# Reading a minibinder interface on a Sel1 repeat protein

## The starting design and how it sits

The target is a Sel1 repeat family protein from Aeromonas, possibly one domain of it. Sel1 repeats are pairs of helices that often serve as surfaces for binding other proteins.

Target sequence: MKQDDFNYIKSLITKAMAGDKFSQMDLAIVYHKGELTDVDLVEACYWYEKAALQGLPMAEFSIAFMLEHGLGTAKNEAQALYWYEKAAEHGVKEALFTLGVMYEEGRGCTQDLEKANIFYYKCANLNCPQAIDKLRDLGLIIEDIWVNAWLGFSSVH

The binder is a 77-residue minibinder with four helices and a short loop at each end.

Starting binder sequence: DIKPPTLESLIEFLEYLAKKYEGTKQGSLLKKFASNEPEEIRKIFNEQQKKNKNIKDPIEKLKKLFRKFDINVMASL

Predicted complex (target, then binder):
């Protein structure tokens, strides 16, 4: 390990322990990716959660993903759902599509197709192509019907 | 010839659809959107007019406009 990398990680640890949410997120990424040190997913989860508790949207998404897949922590879909909802409230569009899927499949929750569709529409409104394709596959995007209605409407008005 | 919507005719159209589907979930959403989101309607219309100004096929232009409105109305759930 290079001396500069060691000093950087030591500085991150000091700031993260002092409560700086951005340093907590950066430290979690260091342990998650293992580019400056060995991968340690347990430490990554710990620091993602600390940052997420301070409302950092990407940390909320990251801890949700790790809980959903059991990475560095026991798999827990109910807790993943909680953190995905927090990330979605803060505009993380990747969380919106996953929430749609989780509610559609009843993962971490009781199945709720109406709520699933709400999340798919919210994601599609942010131009998420997966959500647009999903809504089209479900028959819920109906632009041709709108066009035909407009043609009829505009012909008499 | 296909009549392109203006902002005014688009608003009238949304109100027309809300009345046509009155009593349904979709009609209620349309009414709520048309009544409560006049600035959003203007924003979407202007953005789509700018984005699609080079589209020559009037049907394709209408499809892109109404796809955006369809998604926005349903996202207001």

Structures and outcomes alike are computed by a predictive model, and no experiment has checked them.

In the starting model, the binder's opening loop lies along the end of the target: I2 meets target L151, K3 makes a backbone hydrogen bond to W150 and touches S154, and P5 rests on W150. Helix 1 adds F13, L14, Y16 and L17 against target W146, A149, W150 and F153. From helix 2, K25 forms a salt bridge with target E114, while L30 meets W146.

Helix 4 carries the most contacts. L62 and F66 cover target V147 and W150, with F66 also on W146. K63 and R67 pair with the acidic D144 and E143, although R67 also sits near R136, a like charge. Further along, D70, I71, N72, M74 and A75 face target residues including Y121, A124, N125 and I142, and L77 in the closing loop reaches I118.

In every swap below, the residue changed is the binder's. Each mutant is compared with the running best, which at first is this starting design.

## Helix 4 and the two end loops

What happens when two helix 4 residues change together, K63->R and D70->H?

Predicted binding is improved, and both swaps carry forward. R63 keeps the salt bridge with target D144 and the contact with E143, but leaves V147. D70 had a hydrogen bond to the backbone of target I142; H70 instead lies against Y121, I142 and W146. An aromatic ring probably suits these aromatic neighbours better than a negative charge, though the pair was not separated.

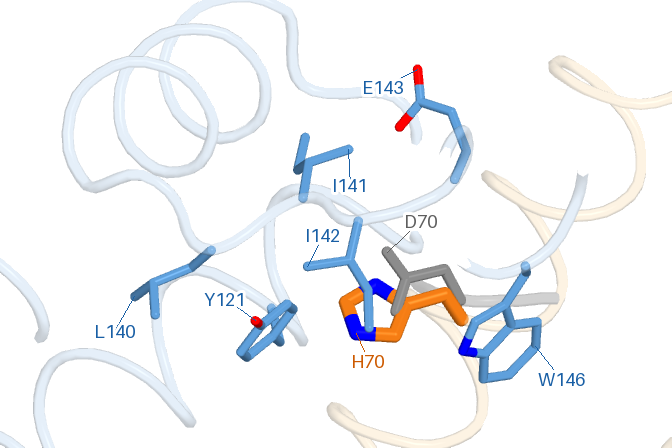
D70->H beside target Y121, L140, I141, I142, E143 and W146, with the old side chain in gray, the new one in orange and the target in blue. Throughout, dashed lines are the polar contacts of just the one model drawn; the text follows the consensus of the predictions, so the two can differ.

Would a different positive side chain do better in the opening loop, with K3->R?

Predicted binding is unchanged, so the running best keeps K3. The backbone hydrogen bond to target W150 survives, while the lysine's contacts with S154 and the backbone of H157 disappear. Those side-chain contacts may therefore add little.

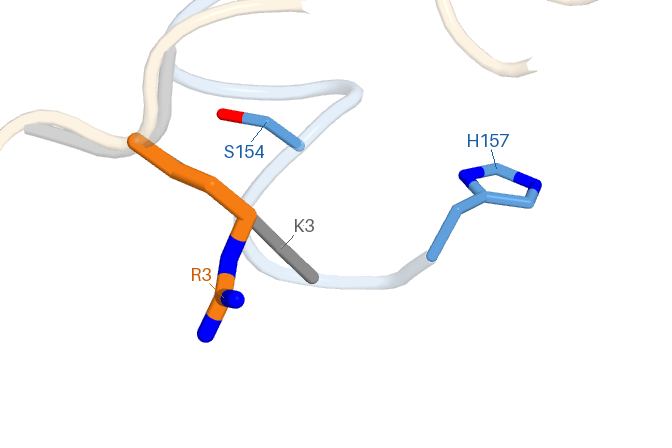
K3->R near target S154 and H157.

N72 in helix 4 holds a hydrogen bond to target N125. What if it is removed with N72->A?

Predicted affinity increases, and A72 joins the running best. The hydrogen bond is gone and only a light touch on N125 remains, while L14 regains its contact with target W146. The contacts do not fully explain this gain, but a small, nonpolar side chain may simply fit better here than a polar one.

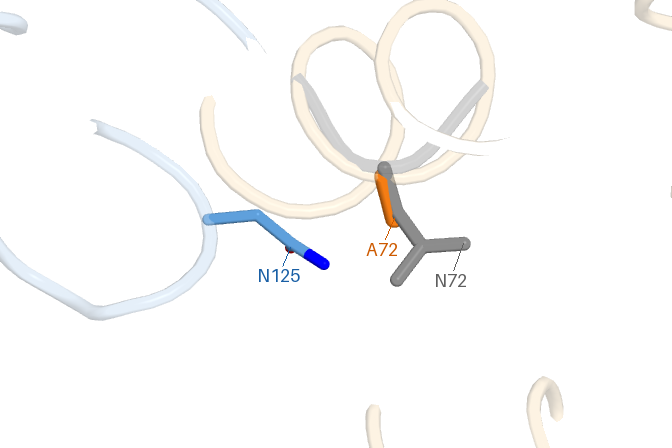
N72->A facing target N125.

Now take three swaps at once: P5->V in the opening loop, S9->E in helix 1 and L77->A in the closing loop. Where does that leave the design?

It leaves predicted binding unchanged, and none of the three is kept. V5 and E9 both still lie on target W150, and A77 still meets I118. K3, however, loses its backbone hydrogen bond to W150 and its contact with S154. All three sites seem to tolerate the new side chains, although small effects could be cancelling out.

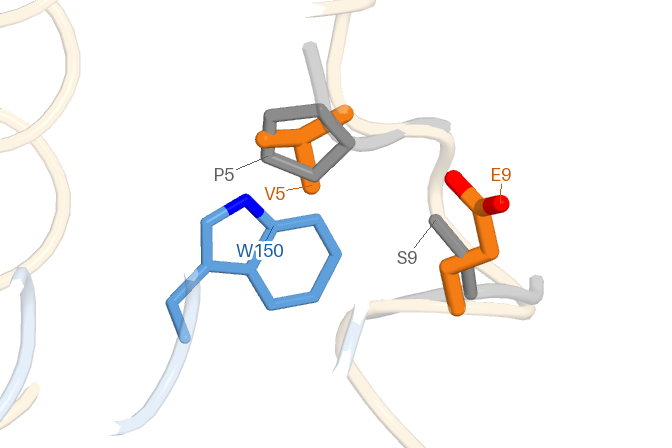
S9->E and P5->V around target W150.

## Helix 2 and the far half of helix 4

How does the complex respond to S9->F in helix 1, Q26->H in helix 2 and M74->R in helix 4?

Predicted binding is greatly reduced, and the running best stands. Before the swaps, S9 rested on target W150, Q26 lightly touched I142 and W146, and M74 lay against Y121. The model finds no reliable placement for this mutant, so its new contacts cannot be read. Putting a charge where M74 met an aromatic ring is one plausible cause among three.

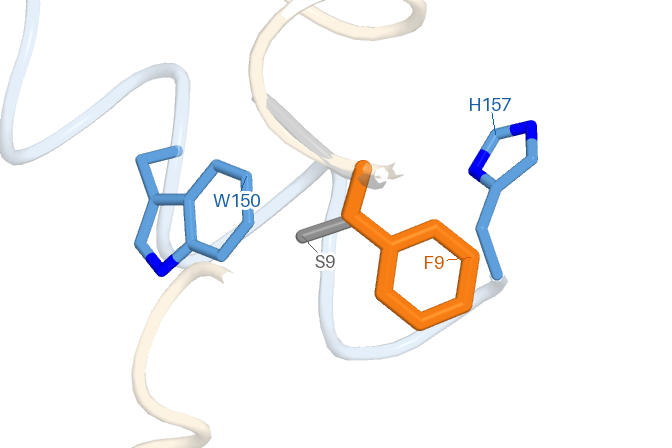
S9->F near target W150 and H157, with the mutant laid onto the earlier design's pose.

Can position 72 shrink even further, with A72->G alone?

Predicted affinity decreases sharply, so alanine stays. The contact list hardly moves: like A72, G72 just grazes target N125. The cause is therefore not visible at the interface. Glycine lacks even alanine's small side chain, and that loss within helix 4 is the likely problem.

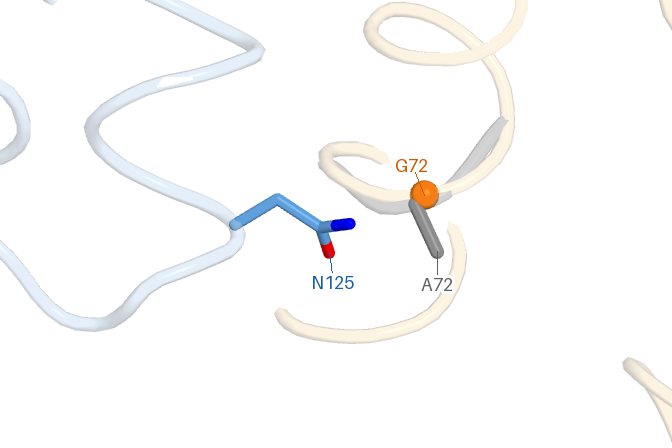
A72->G facing target N125.

What follows from K51->I in helix 3 combined with R63->K and H70->S in helix 4?

Predicted binding is reduced, and the running best is retained. K63 holds its salt bridge with target D144 and its contact with E143, and regains V147. S70 still meets W146 and now I142, but loses Y121. K68 trades a hydrogen bond to the backbone of N125 for one to N127, and residue 51 has no steady target contact either way. Serine is smaller than histidine and not aromatic, which may account for the loss, but the swaps were not tested apart.

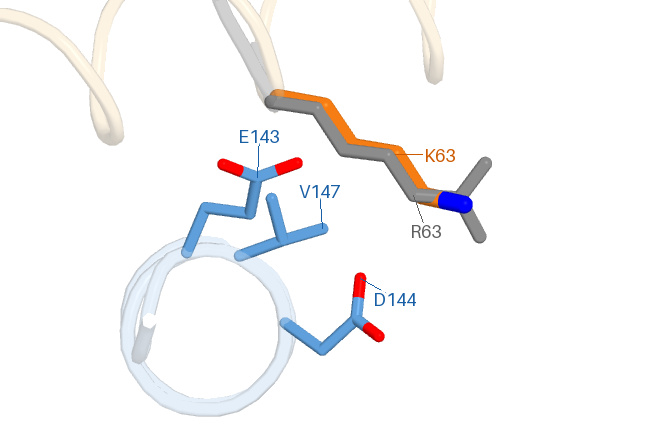
R63->K beside target E143, D144 and V147.

Q26 in helix 2 sits at the edge of the contact area. Does a nonpolar residue serve there, as in Q26->V?

It does not: predicted affinity decreases, and Q26 remains. Its light touch on target I142 and W146 vanishes. Elsewhere F69 gains contact with W146, and H70 gains hydrogen bonds to Y121 and the backbone of L140, yet these do not make up the difference. Valine is shorter and nonpolar, so it probably cannot stand in for glutamine here.

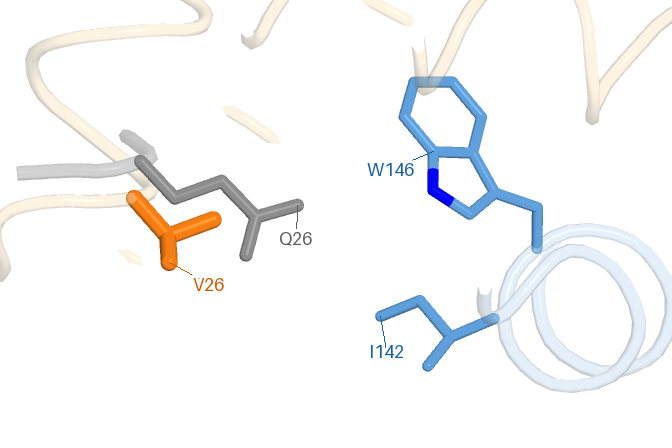
Q26->V near target I142 and W146.

## The closing loop, the opening loop and helix 3

Consider F33->M in helix 2, K68->R in helix 4 and L77->Q in the closing loop. What is their joint effect?

Predicted binding is improved, and all three swaps enter the running best. R68 hydrogen-bonds to target N125 itself, where K68 had bonded to that residue's backbone. Q77 still meets I118, and its own backbone adds a hydrogen bond to K122. Residue 33 has no steady target contact before or after, and L14 loses W146. The added polar contacts may help, but which swap matters is unknown.

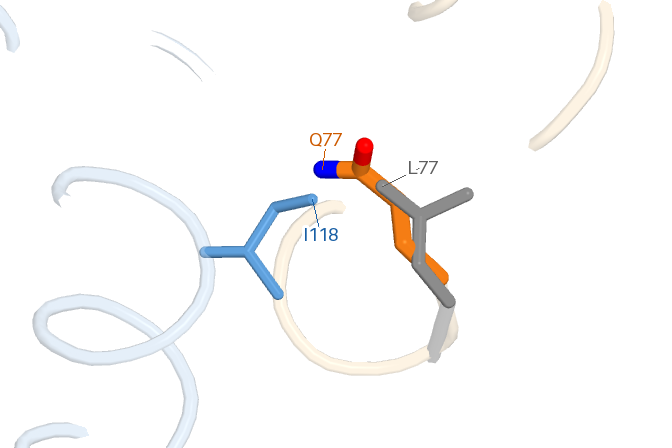
L77->Q beside target I118.

How does the running best take I2->V in the opening loop together with K20->P in helix 1?

Predicted binding is reduced, and neither swap is adopted. V2 still lies on target L151. P20 loses the light touch K20 had on A149, and H70 exchanges its contact with Y121 for a hydrogen bond to the backbone of L140. Proline fits poorly inside a helix, so it is the likelier culprit, though this mutant cannot prove it.

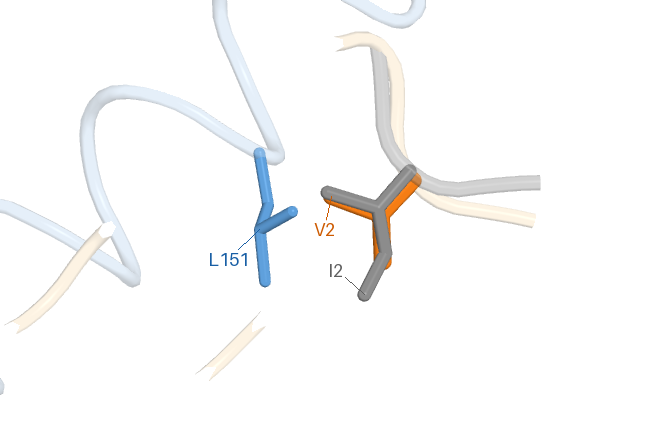
I2->V against target L151.

What about reversing a charge in helix 3, with K50->E?

Predicted affinity shows no change, and K50 stays. This residue has no steady contact with the target in either form. It is apparently too remote for its charge to matter much.

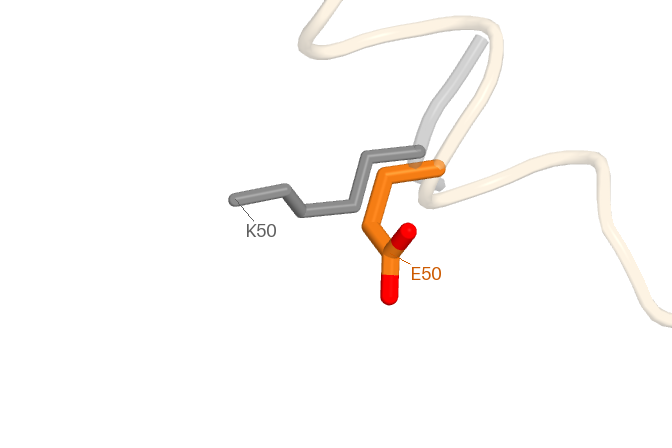
K50->E in helix 3, with no target residue close enough to be drawn.

## Charged and aromatic positions on helices 4 and 1

Do the two arginines on helix 4 need to be arginines? The test is R63->K with R68->K.

Predicted binding is unchanged, and the running best keeps both arginines. K63 maintains the salt bridge with target D144 and the contact with E143, and adds V147. K68 returns to hydrogen-bonding the backbone of N125 rather than N125 itself. Both swaps preserve positive charge, which may be what counts here.

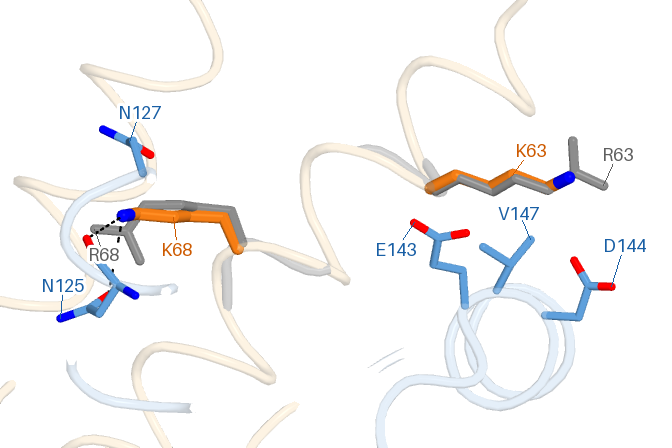
R63->K and R68->K near target N125, N127, E143, D144 and V147.

On helix 1, what do E12->K and Y16->L do together?

They leave predicted affinity about where it was, and the running best does not change. L16 still lies on target F153, as Y16 did, and residue 12 only grazes F153 in either form. A nonpolar side chain without a ring seems enough at position 16.

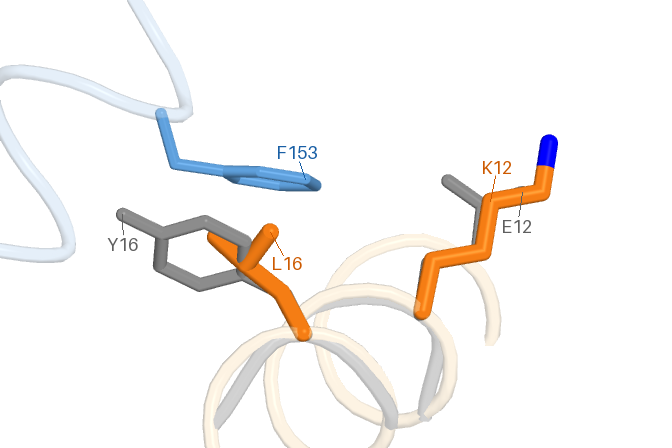
Y16->L and E12->K around target F153.

F66 is at the center of the helix 4 contacts. What comes of F66->W alongside A72->G?

Predicted binding is greatly reduced, and the running best holds. F66 had covered target W146, V147 and W150, and A72 had lightly touched N125; this mutant has no dependable placement from which to read new contacts. A72->G alone already caused a large loss in an earlier running best, so it could be responsible again. Whether the larger tryptophan is also harmful stays open.

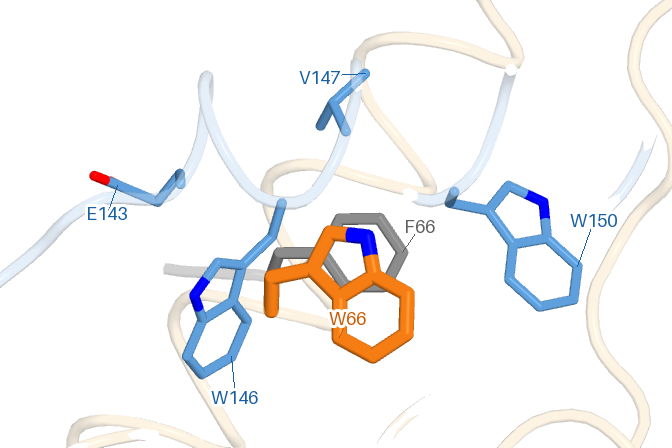
F66->W beside target E143, W146, V147 and W150.

If more contact is better, H70->Y with A72->Q should be informative. What does this mutant show?

Predicted affinity decreases by a large margin, and both swaps are dropped. Yet the contacts grow: Y70 hydrogen-bonds to target Y121 and touches I141, I142 and W146, Q72 hydrogen-bonds to N125, and I59 reaches L151. The contact list therefore does not explain the result. Both new side chains are larger than the ones they replace, so crowding is possible.

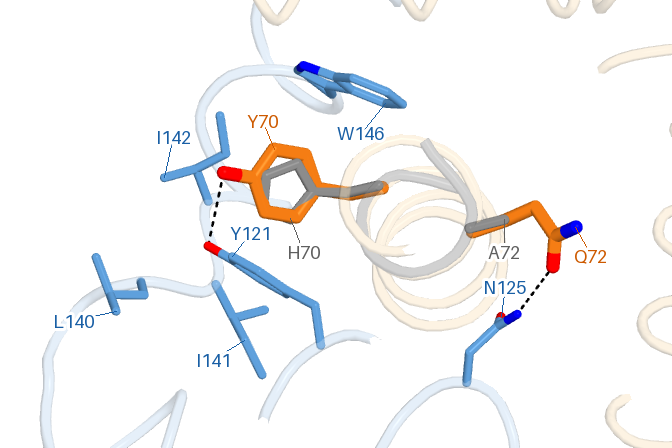
H70->Y and A72->Q near target Y121, N125, L140, I141, I142 and W146.

## Packing along helix 1 and the middle of helix 4

Can helix 1 take a ring at position 17, in L17->F paired with K51->I?

Predicted binding is reduced, so L17 and K51 stay. L17 lay on target W146, but F17 turns to A149 and F153. Y16 gains H157 and I59 gains L151, while three contacts vanish: K25 with E114, R68 with N125 and H70 with Y121. I51 also gives up a slight touch on N127. The bulkier ring may disturb the fit, though the pair was not split.

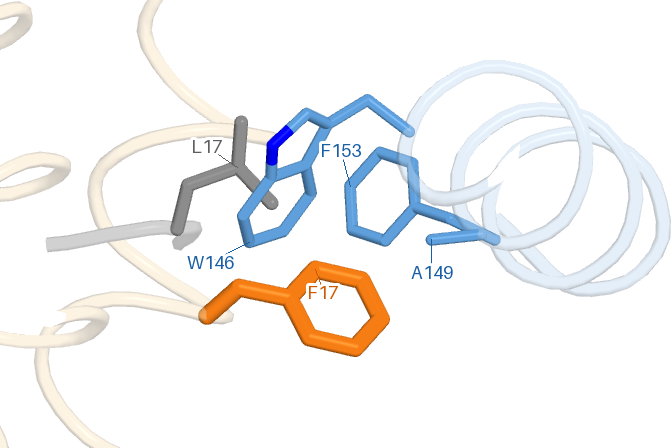
L17->F near target W146, A149 and F153.

What is the result of S9->E in helix 1 with I59->F and A75->L in helix 4?

Predicted affinity falls a long way, and the running best is kept. E9 still meets target W150, and F59 lies on V147. L75 keeps Y121, K122 and N125 but loses the backbone hydrogen bond to K122 that A75 made. R67 gains I132 and H70 gains the backbone of L140, while K3 loses S154, H70 loses Y121 and Q77 loses I118. Added bulk at 59 or 75 may be to blame, but the mutant cannot say which.

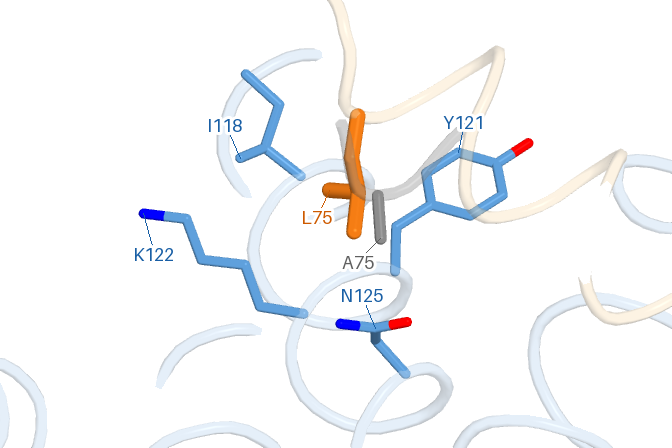
A75->L beside target I118, Y121, K122 and N125.

Next come Y16->F in helix 1, N54->G in a loop and F69->I in helix 4. Where do they take the design?

Nowhere measurable: predicted binding is unchanged, and the running best remains. F16 stays on target F153, which suggests that tyrosine's hydroxyl is not essential. I69 meets W146 more firmly than F69 did, L14 also gains W146, and I59 gains V147. R68 loses its hydrogen bond to N125, and residue 54 never has a steady target contact.

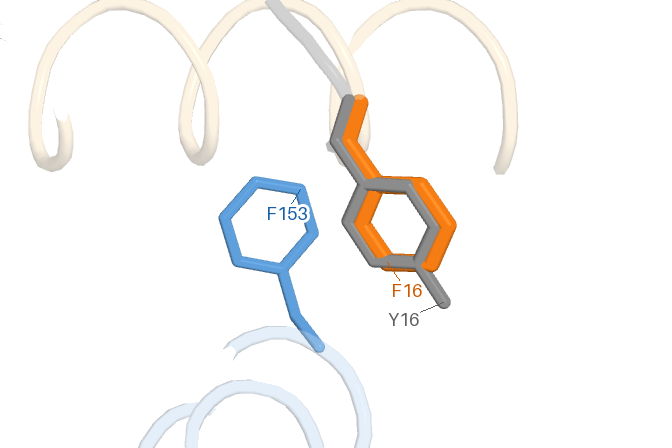
Y16->F against target F153.

And F69->I by itself?

Predicted affinity is again essentially the same, so F69 stays. I69 lies on target W146, L14 does too, and I59 picks up V147 and L151. These extra contacts bring no predicted benefit; either nonpolar side chain appears to serve.

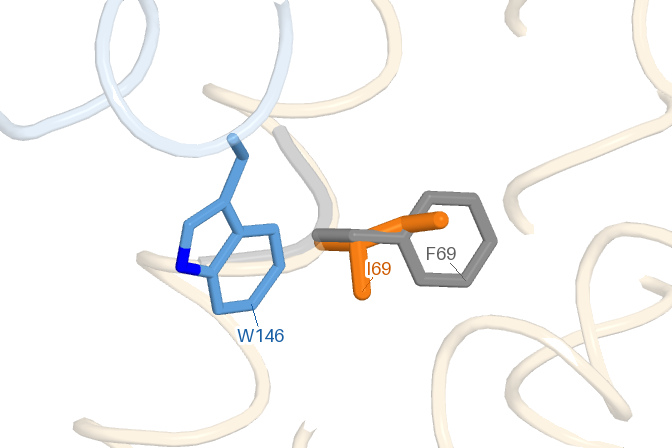
F69->I beside target W146.

## The whole interface

The overall best is the mutant that brought in F33->M, K68->R and L77->Q, on top of K63->R, D70->H and N72->A. Its predicted binding is greatly improved over the starting design.

Final binder sequence: DIKPPTLESLIEFLEYLAKKYEGTKQGSLLKKMASNEPEEIRKIFNEQQKKNKNIKDPIEKLRKLFRRFHIAVMASQ

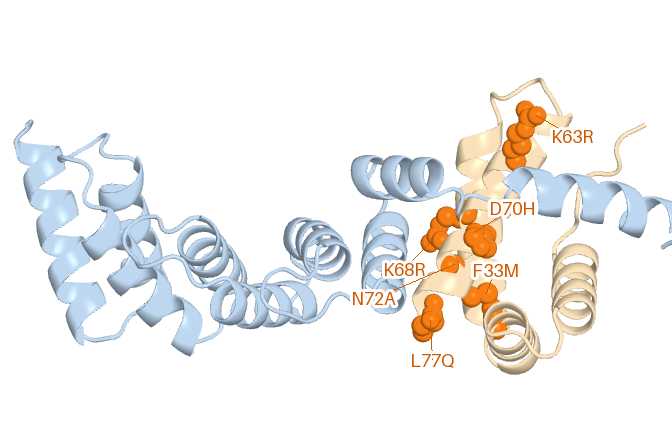
The whole final complex, with the target in pale blue, the binder in pale orange and the side chains that differ from the start as orange spheres.

## What this target wants from a binder

The predictions favor a nonpolar face on the binder for target W146, V147, W150 and F153. L17, L30, L62 and F66 supply it in the final design, along with F13 and Y16. Position 16 accepts tyrosine, leucine or phenylalanine, and position 69 accepts phenylalanine or isoleucine. L17 is best left alone, since the mutant with phenylalanine there lost ground.

Beside the acidic target residues E143 and D144, they favor positive side chains at 63 and 67. Lysine and arginine look interchangeable at 63, and also at 68 near N125, at least when both are swapped together. K25 offers a further salt bridge with E114.

The far half of helix 4 is less forgiving. Position 72 wants alanine: asparagine is predicted to be weaker, glycine much weaker, and glutamine appeared only in a mutant that lost heavily. Histidine at 70 belongs to the best design, while serine and tyrosine came only in mutants that lost, always with other swaps. At 26, glutamine is favored over valine.

What to avoid is glycine at 72 and, more tentatively, proline within helix 1, a charge at 74 and extra bulk at 59 or 75. Above all, counting contacts is not enough: removing a hydrogen bond at 72 came with a predicted gain, and a mutant that added several contacts came with a large predicted loss.